User: The target is a Streptomyces carrier domain-containing protein, possibly just one domain of it: MIQATGRTELPEPLVALLVHHLDMPVSRSRVTPEATFESLGMDSLALRELVVAAEDEFGVVLPDAALDLSPASTLGEAARAFCDAS

The starting binder is a nanobody: QVQLQESGGGLVQPGGSLRLSCAASGDTRFLASVGWYRQAPGHQRELVAVKPVAEPIEYTESVKGRFTISRDNARKMVYLQMNSLKPEDTAVYYCNAQIWSPRGGFWVAYNYWGQGTQVTVSS

In silico complex, binder last:
């Protein structure tokens, strides 16, 4: 039995995990597909920790080429990278 | 394209224990939450336990301290440990998973349900 319940510009489980890893609260209006991780206050270490947490939580492993994410990457790019992982 | 299959139900005496299992198959990427619901005859399906990503586990009040939800991501399994069972816990128990998928430039949440497993607690 399948039921669609929501529609957003970013997958909510990734957003929830991201917000959990931020040091400071951010306005939800700043969490957009075009936002970069650095614009939300994440450096390379924080981003790496988020990626490891997401791999564990979602049961996926990102290939090395998809791990080109950096603080300059957008949230939309990250969502797509996890969506394309196997 | 996700299927959920529950197992572990049965007949048990009051005070007994059961562990329900839920096996997931198919594309489970972006799993936002897993949960257990139950439905007794003549009643609406009600939440038992839900485990969202990065948020606290929530239990319905009548099972707090007796039931524990857990998850094994590597095996794609969800469990419900039920202790100190009461006749009021008699119901069909359903596994639920909310999974997000991309659709045409946006993301959509889908809820998947199993077929259910019967738990009967009687003296």
């Amino acid at each position: 039995m399948i039921q669609a319940t929501g529609r957003t510009e970013l997958p909510e489980p990734l957003v929830a995990l991201l917000v959990h890893h931020l040091d400071m609260p951010v306005s939800r209006s700043r969490v957009t597909p075009e936002a970069t991780f650095e614009s939300l206050g994440m450096d390379s270490l924080a981003l790496r920790e988020l990626v490891v947490a997401a791999e564990d939580e979602f049961g996926v492993v990102l290939p090395d080429a998809a791990l080109d994410l950096s603080p300059a990457s957008t949230l939309g790019e990250a969502a797509r990278a996890f969506c394309d992982a196997s | 394209q996700v299927q959920l299959q529950e197992s572990g139900g049965g007949l048990v005496q009051p005070g007994g224990s059961l562990r329900l299992s839920c096996a997931a198959s198919g594309d489970t990427r972006f799993l936002a939450s897993v949960g257990w619901y139950r439905q007794a005859p003549g009643h609406q399906r009600e939440l038992v336990a839900v485990k969202p990503v990065a948020e606290p586990i929530e239990y319905t009040e009548s099972v707090k301290g007796r039931f524990t939800i857990s998850r094994d991501n590597a095996r794609k399994m969800v469990y419900l440990q039920m202790n100190s069972l009461k006749p009021e816990d008699t119901a069909v128990y359903y596994c639920n998973a909310q999974i997000w998928s991309p659709r045409g430039g946006f993301w959509v949440a889908y809820n998947y349900w199993g077929q259910g497993t019967q738990v009967t607690v009687s003296s």

Where do they meet?

Advisor: The binder's CDR3 runs along the target's N-terminal stretch, I2 to P13, while CDR1 and CDR2 reach a helical surface that includes target L17, F58 and C83. Numbering is sequential along each chain, with no antibody scheme. All structures and binding effects here are computed predictions, not laboratory measurements.

User: In CDR3, W100 lies against target G6, T8, P11, E12 and P13. Is W to Y at position 100 a gain or a loss?

Advisor: A predicted gain, making this the best design so far. Y100 keeps target P11, E12 and P13, probably because aromatic rings pack well on prolines. It gives up G6 and T8, so the contacts don't explain the improvement.

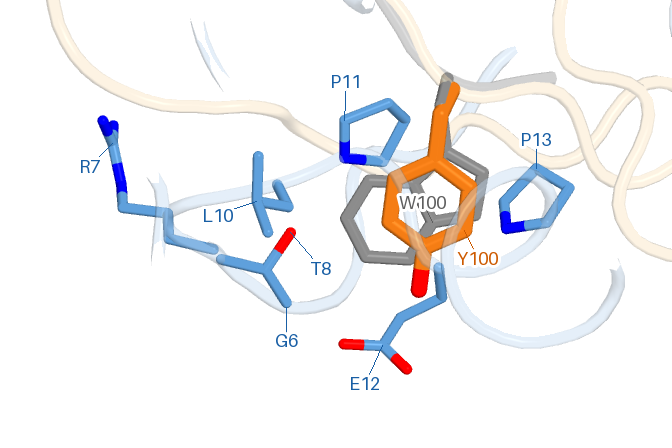
W to Y at position 100 near target P11, E12 and P13, with the old side chain gray, the new one orange and target residues blue. The close-ups each come from a single predicted structure, whose polar contacts are dashed; the text goes by what most predictions agree on, which may be fewer bonds.

User: Each change now builds on the best design so far. G105 in CDR3 only grazes target R80. Is binding impaired by G to R at position 105?

Advisor: No, it's predicted to be preserved. R105 forms a salt bridge with target E9, perhaps too exposed to water to add much. G105 stays.

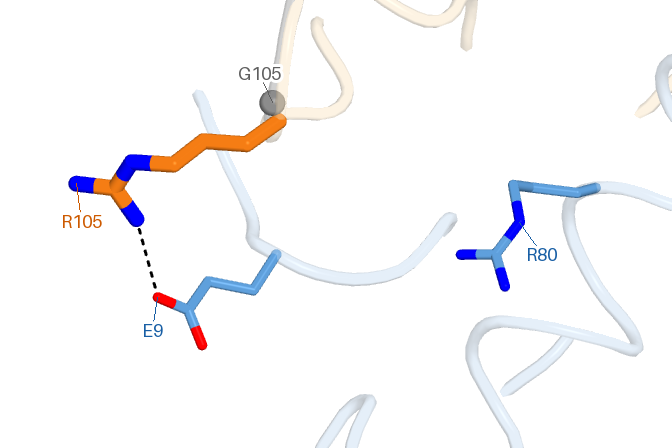
G to R at position 105, with target E9 and R80.

User: N111 in CDR3 pairs its backbone with that of target Q3. Does N to D at position 111 strengthen the hold?

Advisor: No, computed binding stays roughly level, and N111 is kept. D111 makes the same hydrogen bond, which needs no particular side chain.

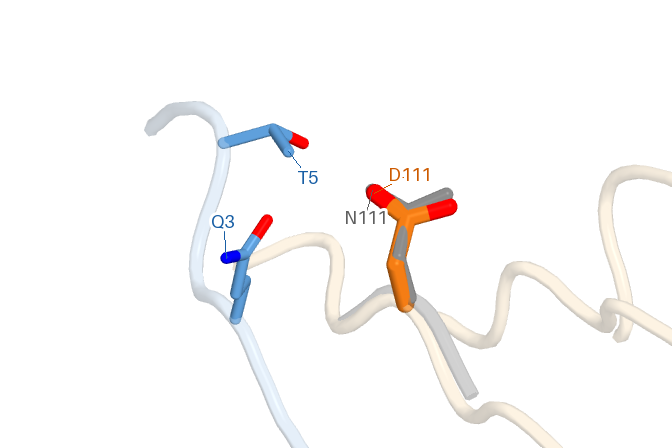
N to D at position 111, with target Q3 and T5.

User: Y100 rests on target P11, E12 and P13. Imagine Y to F at position 100. How would affinity compare?

Advisor: Predicted affinity is comparable. F100 touches the same residues, suggesting that the ring matters more than the hydroxyl. Y100 stays.

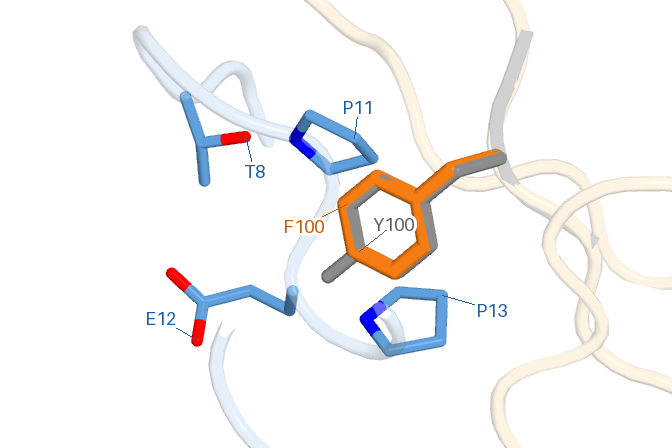
Y to F at position 100, with target P11, E12 and P13.

User: T28 in CDR1 brushes target F58, and Y100 covers target P11 to P13. With T to I at position 28 and Y to I at position 100, is binding stronger or weaker?

Advisor: Far weaker in the prediction, so both are dropped. I28 still only brushes target F58, I100 loses target E12, and binder F30 leaves target P13. Losing the flat ring may hurt, but neither change is isolated.

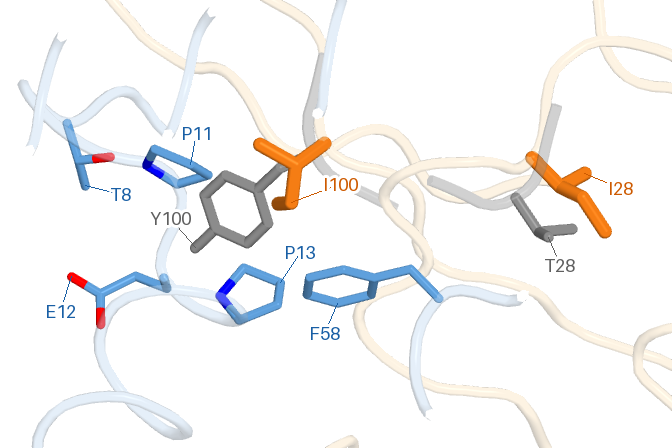
T to I at position 28 and Y to I at position 100, with target P11, P13 and F58.

User: A109 in CDR3 shares a backbone hydrogen bond with target T5. Is A to T at position 109 a gain or a loss?

Advisor: A large predicted loss, with no reliable placement of the binder. A branched side chain may crowd the closely paired backbones. A109 stays.

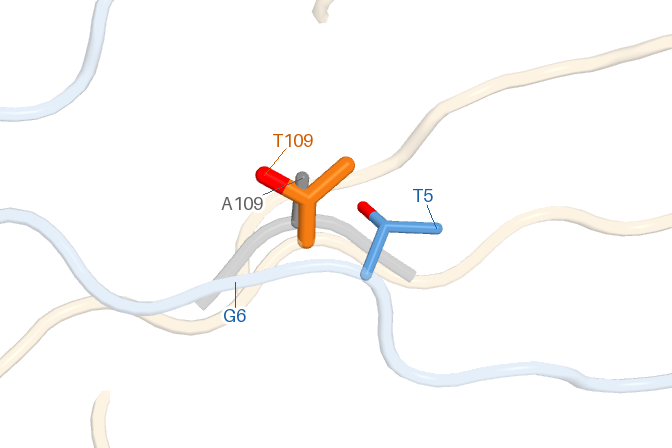
A to T at position 109, with target T5 and G6.

User: F30 in CDR1 nestles among target P11, P13, L14, F58, A79 and F82. Is binding impaired by F to K at position 30?

Advisor: Yes, severely, by prediction, and no convincing complex emerges. This pocket is hydrophobic, so trading a ring for a charge is probably costly. F30 stays.

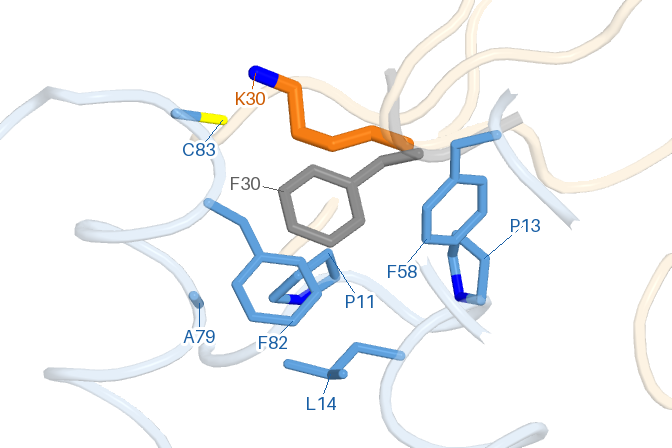
F to K at position 30, overlaid on the earlier pose, with target P11, L14, F58 and F82.

User: The backbone of G104 in CDR3 hydrogen bonds to target R80. Does G to T at position 104 strengthen the hold?

Advisor: No, modelled binding gets weaker, so G104 stays. T104 has no lasting contact with the target. Glycine may permit a loop shape that threonine resists.

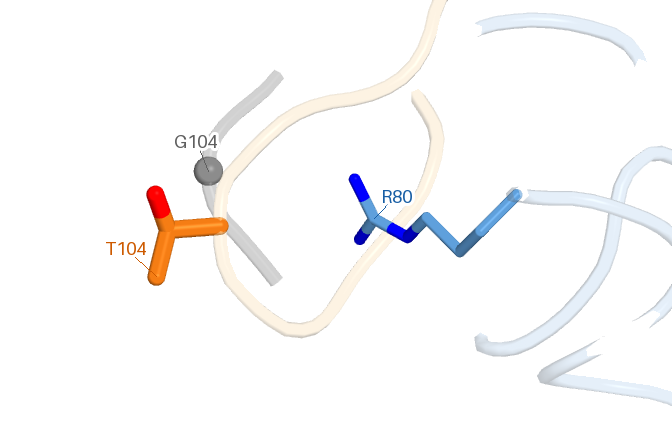
G to T at position 104, with target R80.

User: A54 in CDR2 touches target A16 and H20, and Y112 in CDR3 touches target I2. Imagine A to I at position 54 with Y to P at position 112. How would affinity compare?

Advisor: Predicted affinity is lower, and neither is kept. I54 meets target L17 and H20, and P112 still reaches target I2, but CDR1 loses contact with target P13, V60 and A79. Either added bulk or proline's rigidity could be shifting the binder.

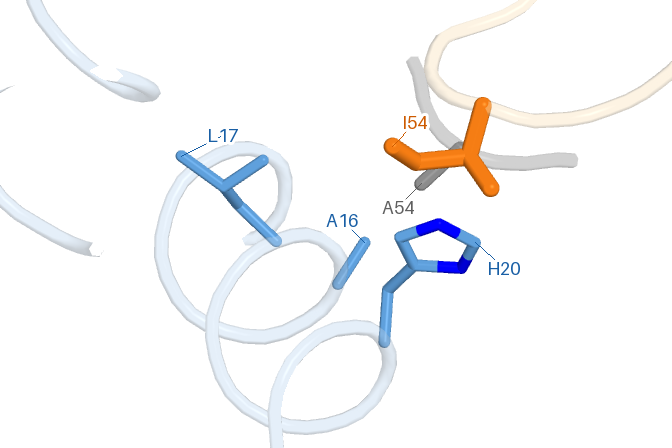
A to I at position 54, with target A16, L17 and H20.

User: F30 fills the pocket around target L14, F58 and F82. With F to D at position 30, stronger or weaker?

Advisor: Predicted to be far weaker, without a dependable pose, so F30 stays. Aspartate is short and charged, and likely neither fills the pocket nor tolerates burial.

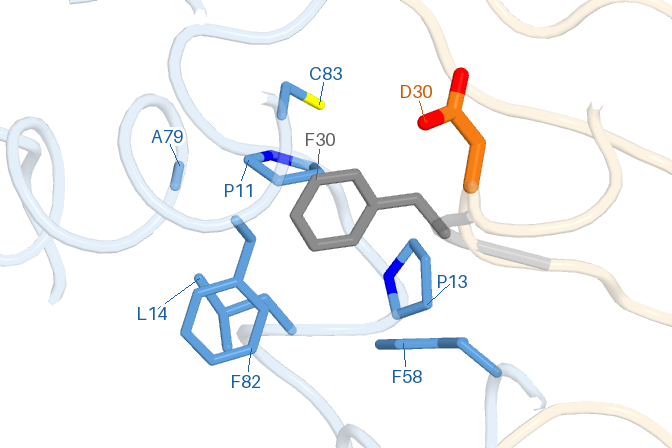
F to D at position 30, overlaid on the earlier pose, with target L14, F58 and F82.

User: W107 in CDR3 pairs backbones with target T8 and packs against target L10, P11, A79 and C83, beside F30's pocket. Is F to M at position 30 with W to H at position 107 a gain or a loss?

Advisor: A large computed loss, with no trustworthy pose, and both are discarded. Methionine lacks a ring and histidine is smaller and more polar than tryptophan, so either could loosen the packing.

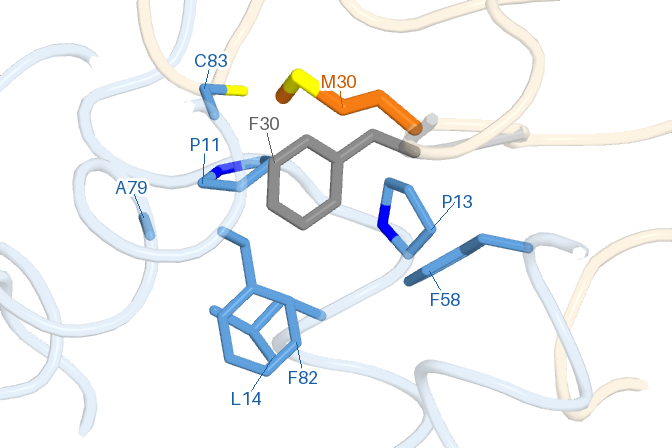
F to M at position 30, overlaid on the earlier pose, with target P11, F58 and C83.

User: Y100 and W107 both touch target P11. Is binding impaired by Y to F at position 100 with W to L at position 107?

Advisor: Yes, the prediction is much worse and the placement uncertain, so neither is kept. F100 alone is neutral, which points to L107. Leucine probably cannot replace a broad ring against target L10, P11 and C83.

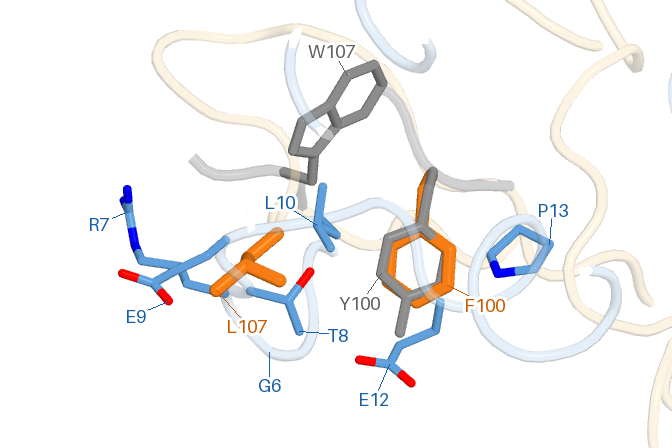
Y to F at position 100 and W to L at position 107, overlaid on the earlier pose, with target T8, L10 and P13.

User: Y100 still lies over target P11 to P13. Does Y to K at position 100 strengthen the hold?

Advisor: No, predicted binding gets far weaker, with no well-defined pose. Despite target E12 nearby, a flexible positive side chain seems a poor substitute for a ring. Y100 stays.

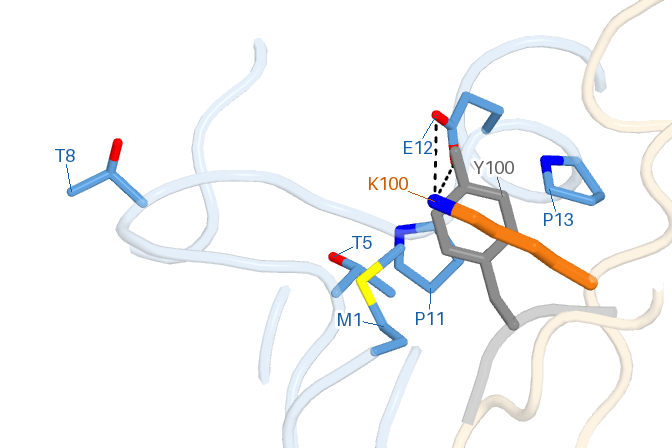
Y to K at position 100, with target P11, E12 and P13.

User: W107 contacts target T8, L10, P11, A79 and C83. Imagine W to Y at position 107. How would affinity compare?

Advisor: Predicted affinity is higher, and this becomes the best design so far. Y107 keeps the backbone bond to target T8 and the packing on L10, P11 and C83, trading A79 for E9. Binder F106 also gains target E9, though binder F30 loses target P13 and A79. The narrower ring may seat CDR3 better.

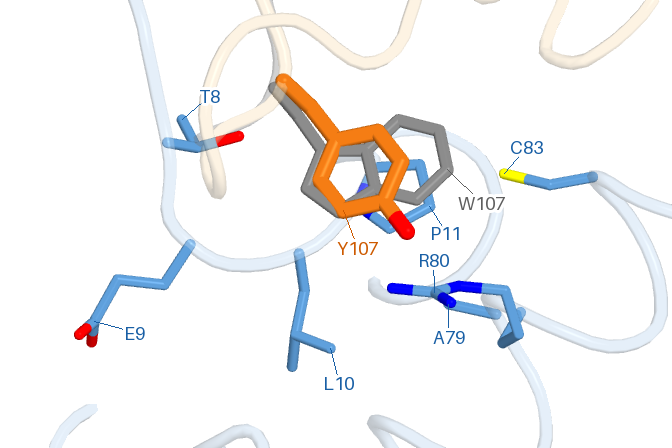
W to Y at position 107, with target T8, E9, L10, P11 and C83.

User: Y100 touches target P11 to P13, and F106 in CDR3 touches target R7 and E9. With Y to W at position 100 and F to Y at position 106, stronger or weaker?

Advisor: Stronger by prediction, so both enter the best design so far. W100 trades target P11 for T8, and Y106 adds T8 too. In CDR1, T28 and R29 engage target F58, and F30 regains target P13. Neither change earns the credit alone, but the preferred ring at 100 may depend on its neighbours.

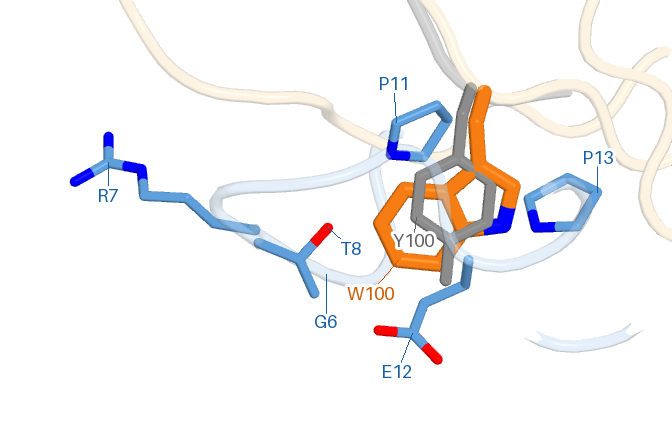
Y to W at position 100, with target T8, E12 and P13.

User: R29 in CDR1 lies on target F58 and V60 and hydrogen bonds to the backbones of target F82 and A85. Is R to K at position 29 a gain or a loss?

Advisor: A predicted loss, so R29 stays. K29 keeps target V60 and A85 and adds C83, but loses F58 and F82, while binder T28 loses its hydrogen bond. Arginine's forked tip probably bridges backbone groups better than lysine's single amine.

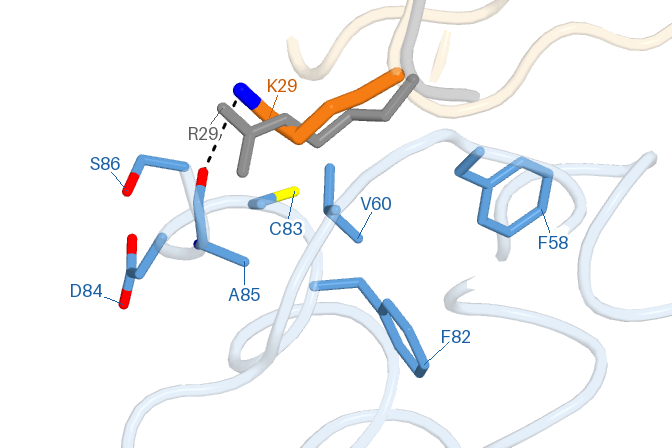
R to K at position 29, with target F58, V60, F82 and A85.

User: T28 hydrogen bonds to the backbone of target F58, and N111 to that of target Q3. Is binding impaired by T to Y at position 28 with N to L at position 111?

Advisor: Yes, heavily in the model, and both are dropped. L111 keeps its backbone bond, but Y28 finds no stable contact and binder R29 loses its bonds to target F82 and A85. That suggests a disturbed CDR1, though L111 may contribute.

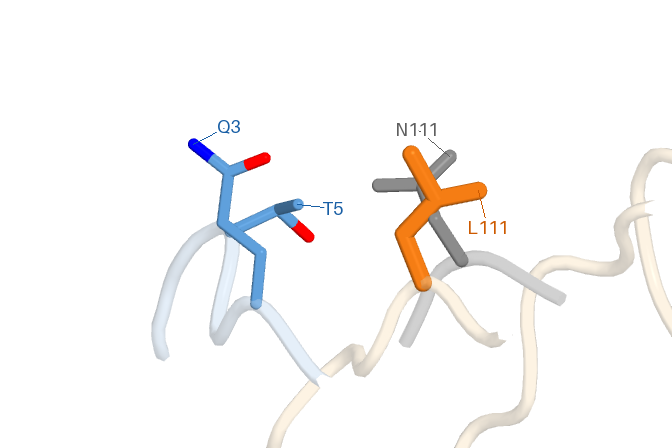
N to L at position 111, with target Q3 and T5.

User: Y106 lies along target R7, T8 and E9, and Y112 against target I2. Does Y to L at position 106 with Y to W at position 112 strengthen the hold?

Advisor: No, expected binding is about the same, so both tyrosines stay. L106 and W112 keep the same partners, suggesting some tolerance at these positions.

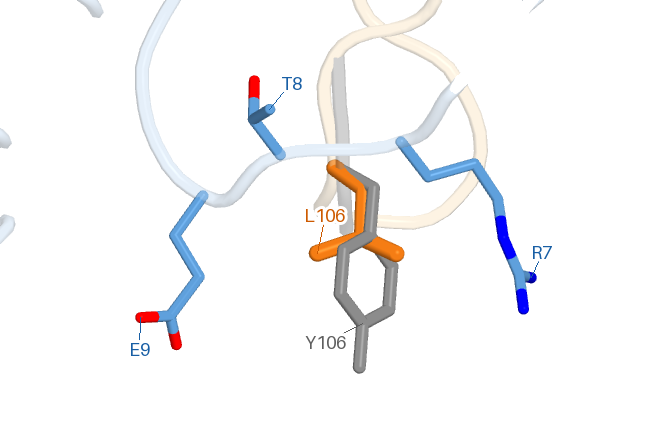
Y to L at position 106, with target R7, T8 and E9.

User: F30 now contacts target P11, P13, L14, F58, F82 and C83. Imagine F to G at position 30. How would affinity compare?

Advisor: Predicted affinity is far lower, with no credible pose, so F30 stays. Glycine adds no charge, so losing the ring's packing is probably damaging in itself.

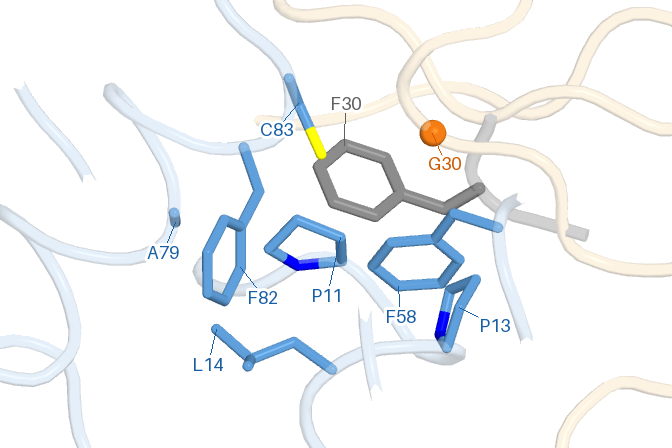
F to G at position 30, with target P11, L14, F58 and F82.

User: Which design comes out best, and what does this target want?

Advisor: The best overall differs from the start by F to Y at position 106 and W to Y at position 107. Its interface is confidently modelled, and it is predicted to bind far better than the start: QVQLQESGGGLVQPGGSLRLSCAASGDTRFLASVGWYRQAPGHQRELVAVKPVAEPIEYTESVKGRFTISRDNARKMVYLQMNSLKPEDTAVYYCNAQIWSPRGGYYVAYNYWGQGTQVTVSS

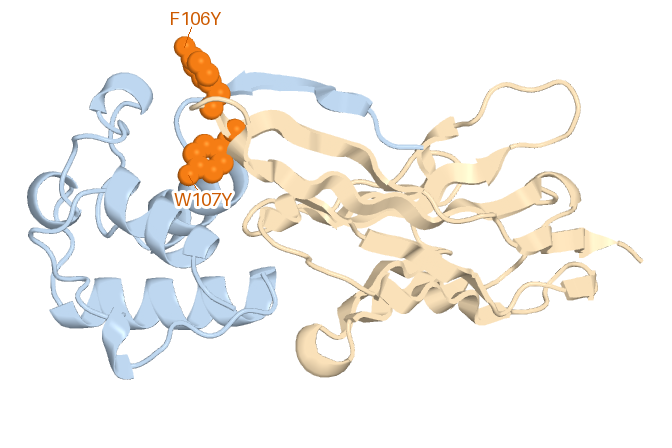
The whole final complex, with the target pale blue, the binder pale orange and the side chains that differ from the start as orange spheres.

The predictions favor three aromatic anchors on the binder: F30 in the hydrophobic pocket around target L14, F58 and F82, a ring at 100 over target E12 and P13, and tyrosine at 107 against target L10, P11 and C83. They also favor R29 for bonding to the target's backbone, glycine at 104, and a small A109 where CDR3 pairs with the target's N-terminal strand. T28 and A54 are best kept, though the evidence comes only from paired changes. Positions 105, 106, 111 and 112 accept some substitutions. The predictions argue against charges at 30 or 100, loss of any anchor's ring, and branched side chains at 104 or 109.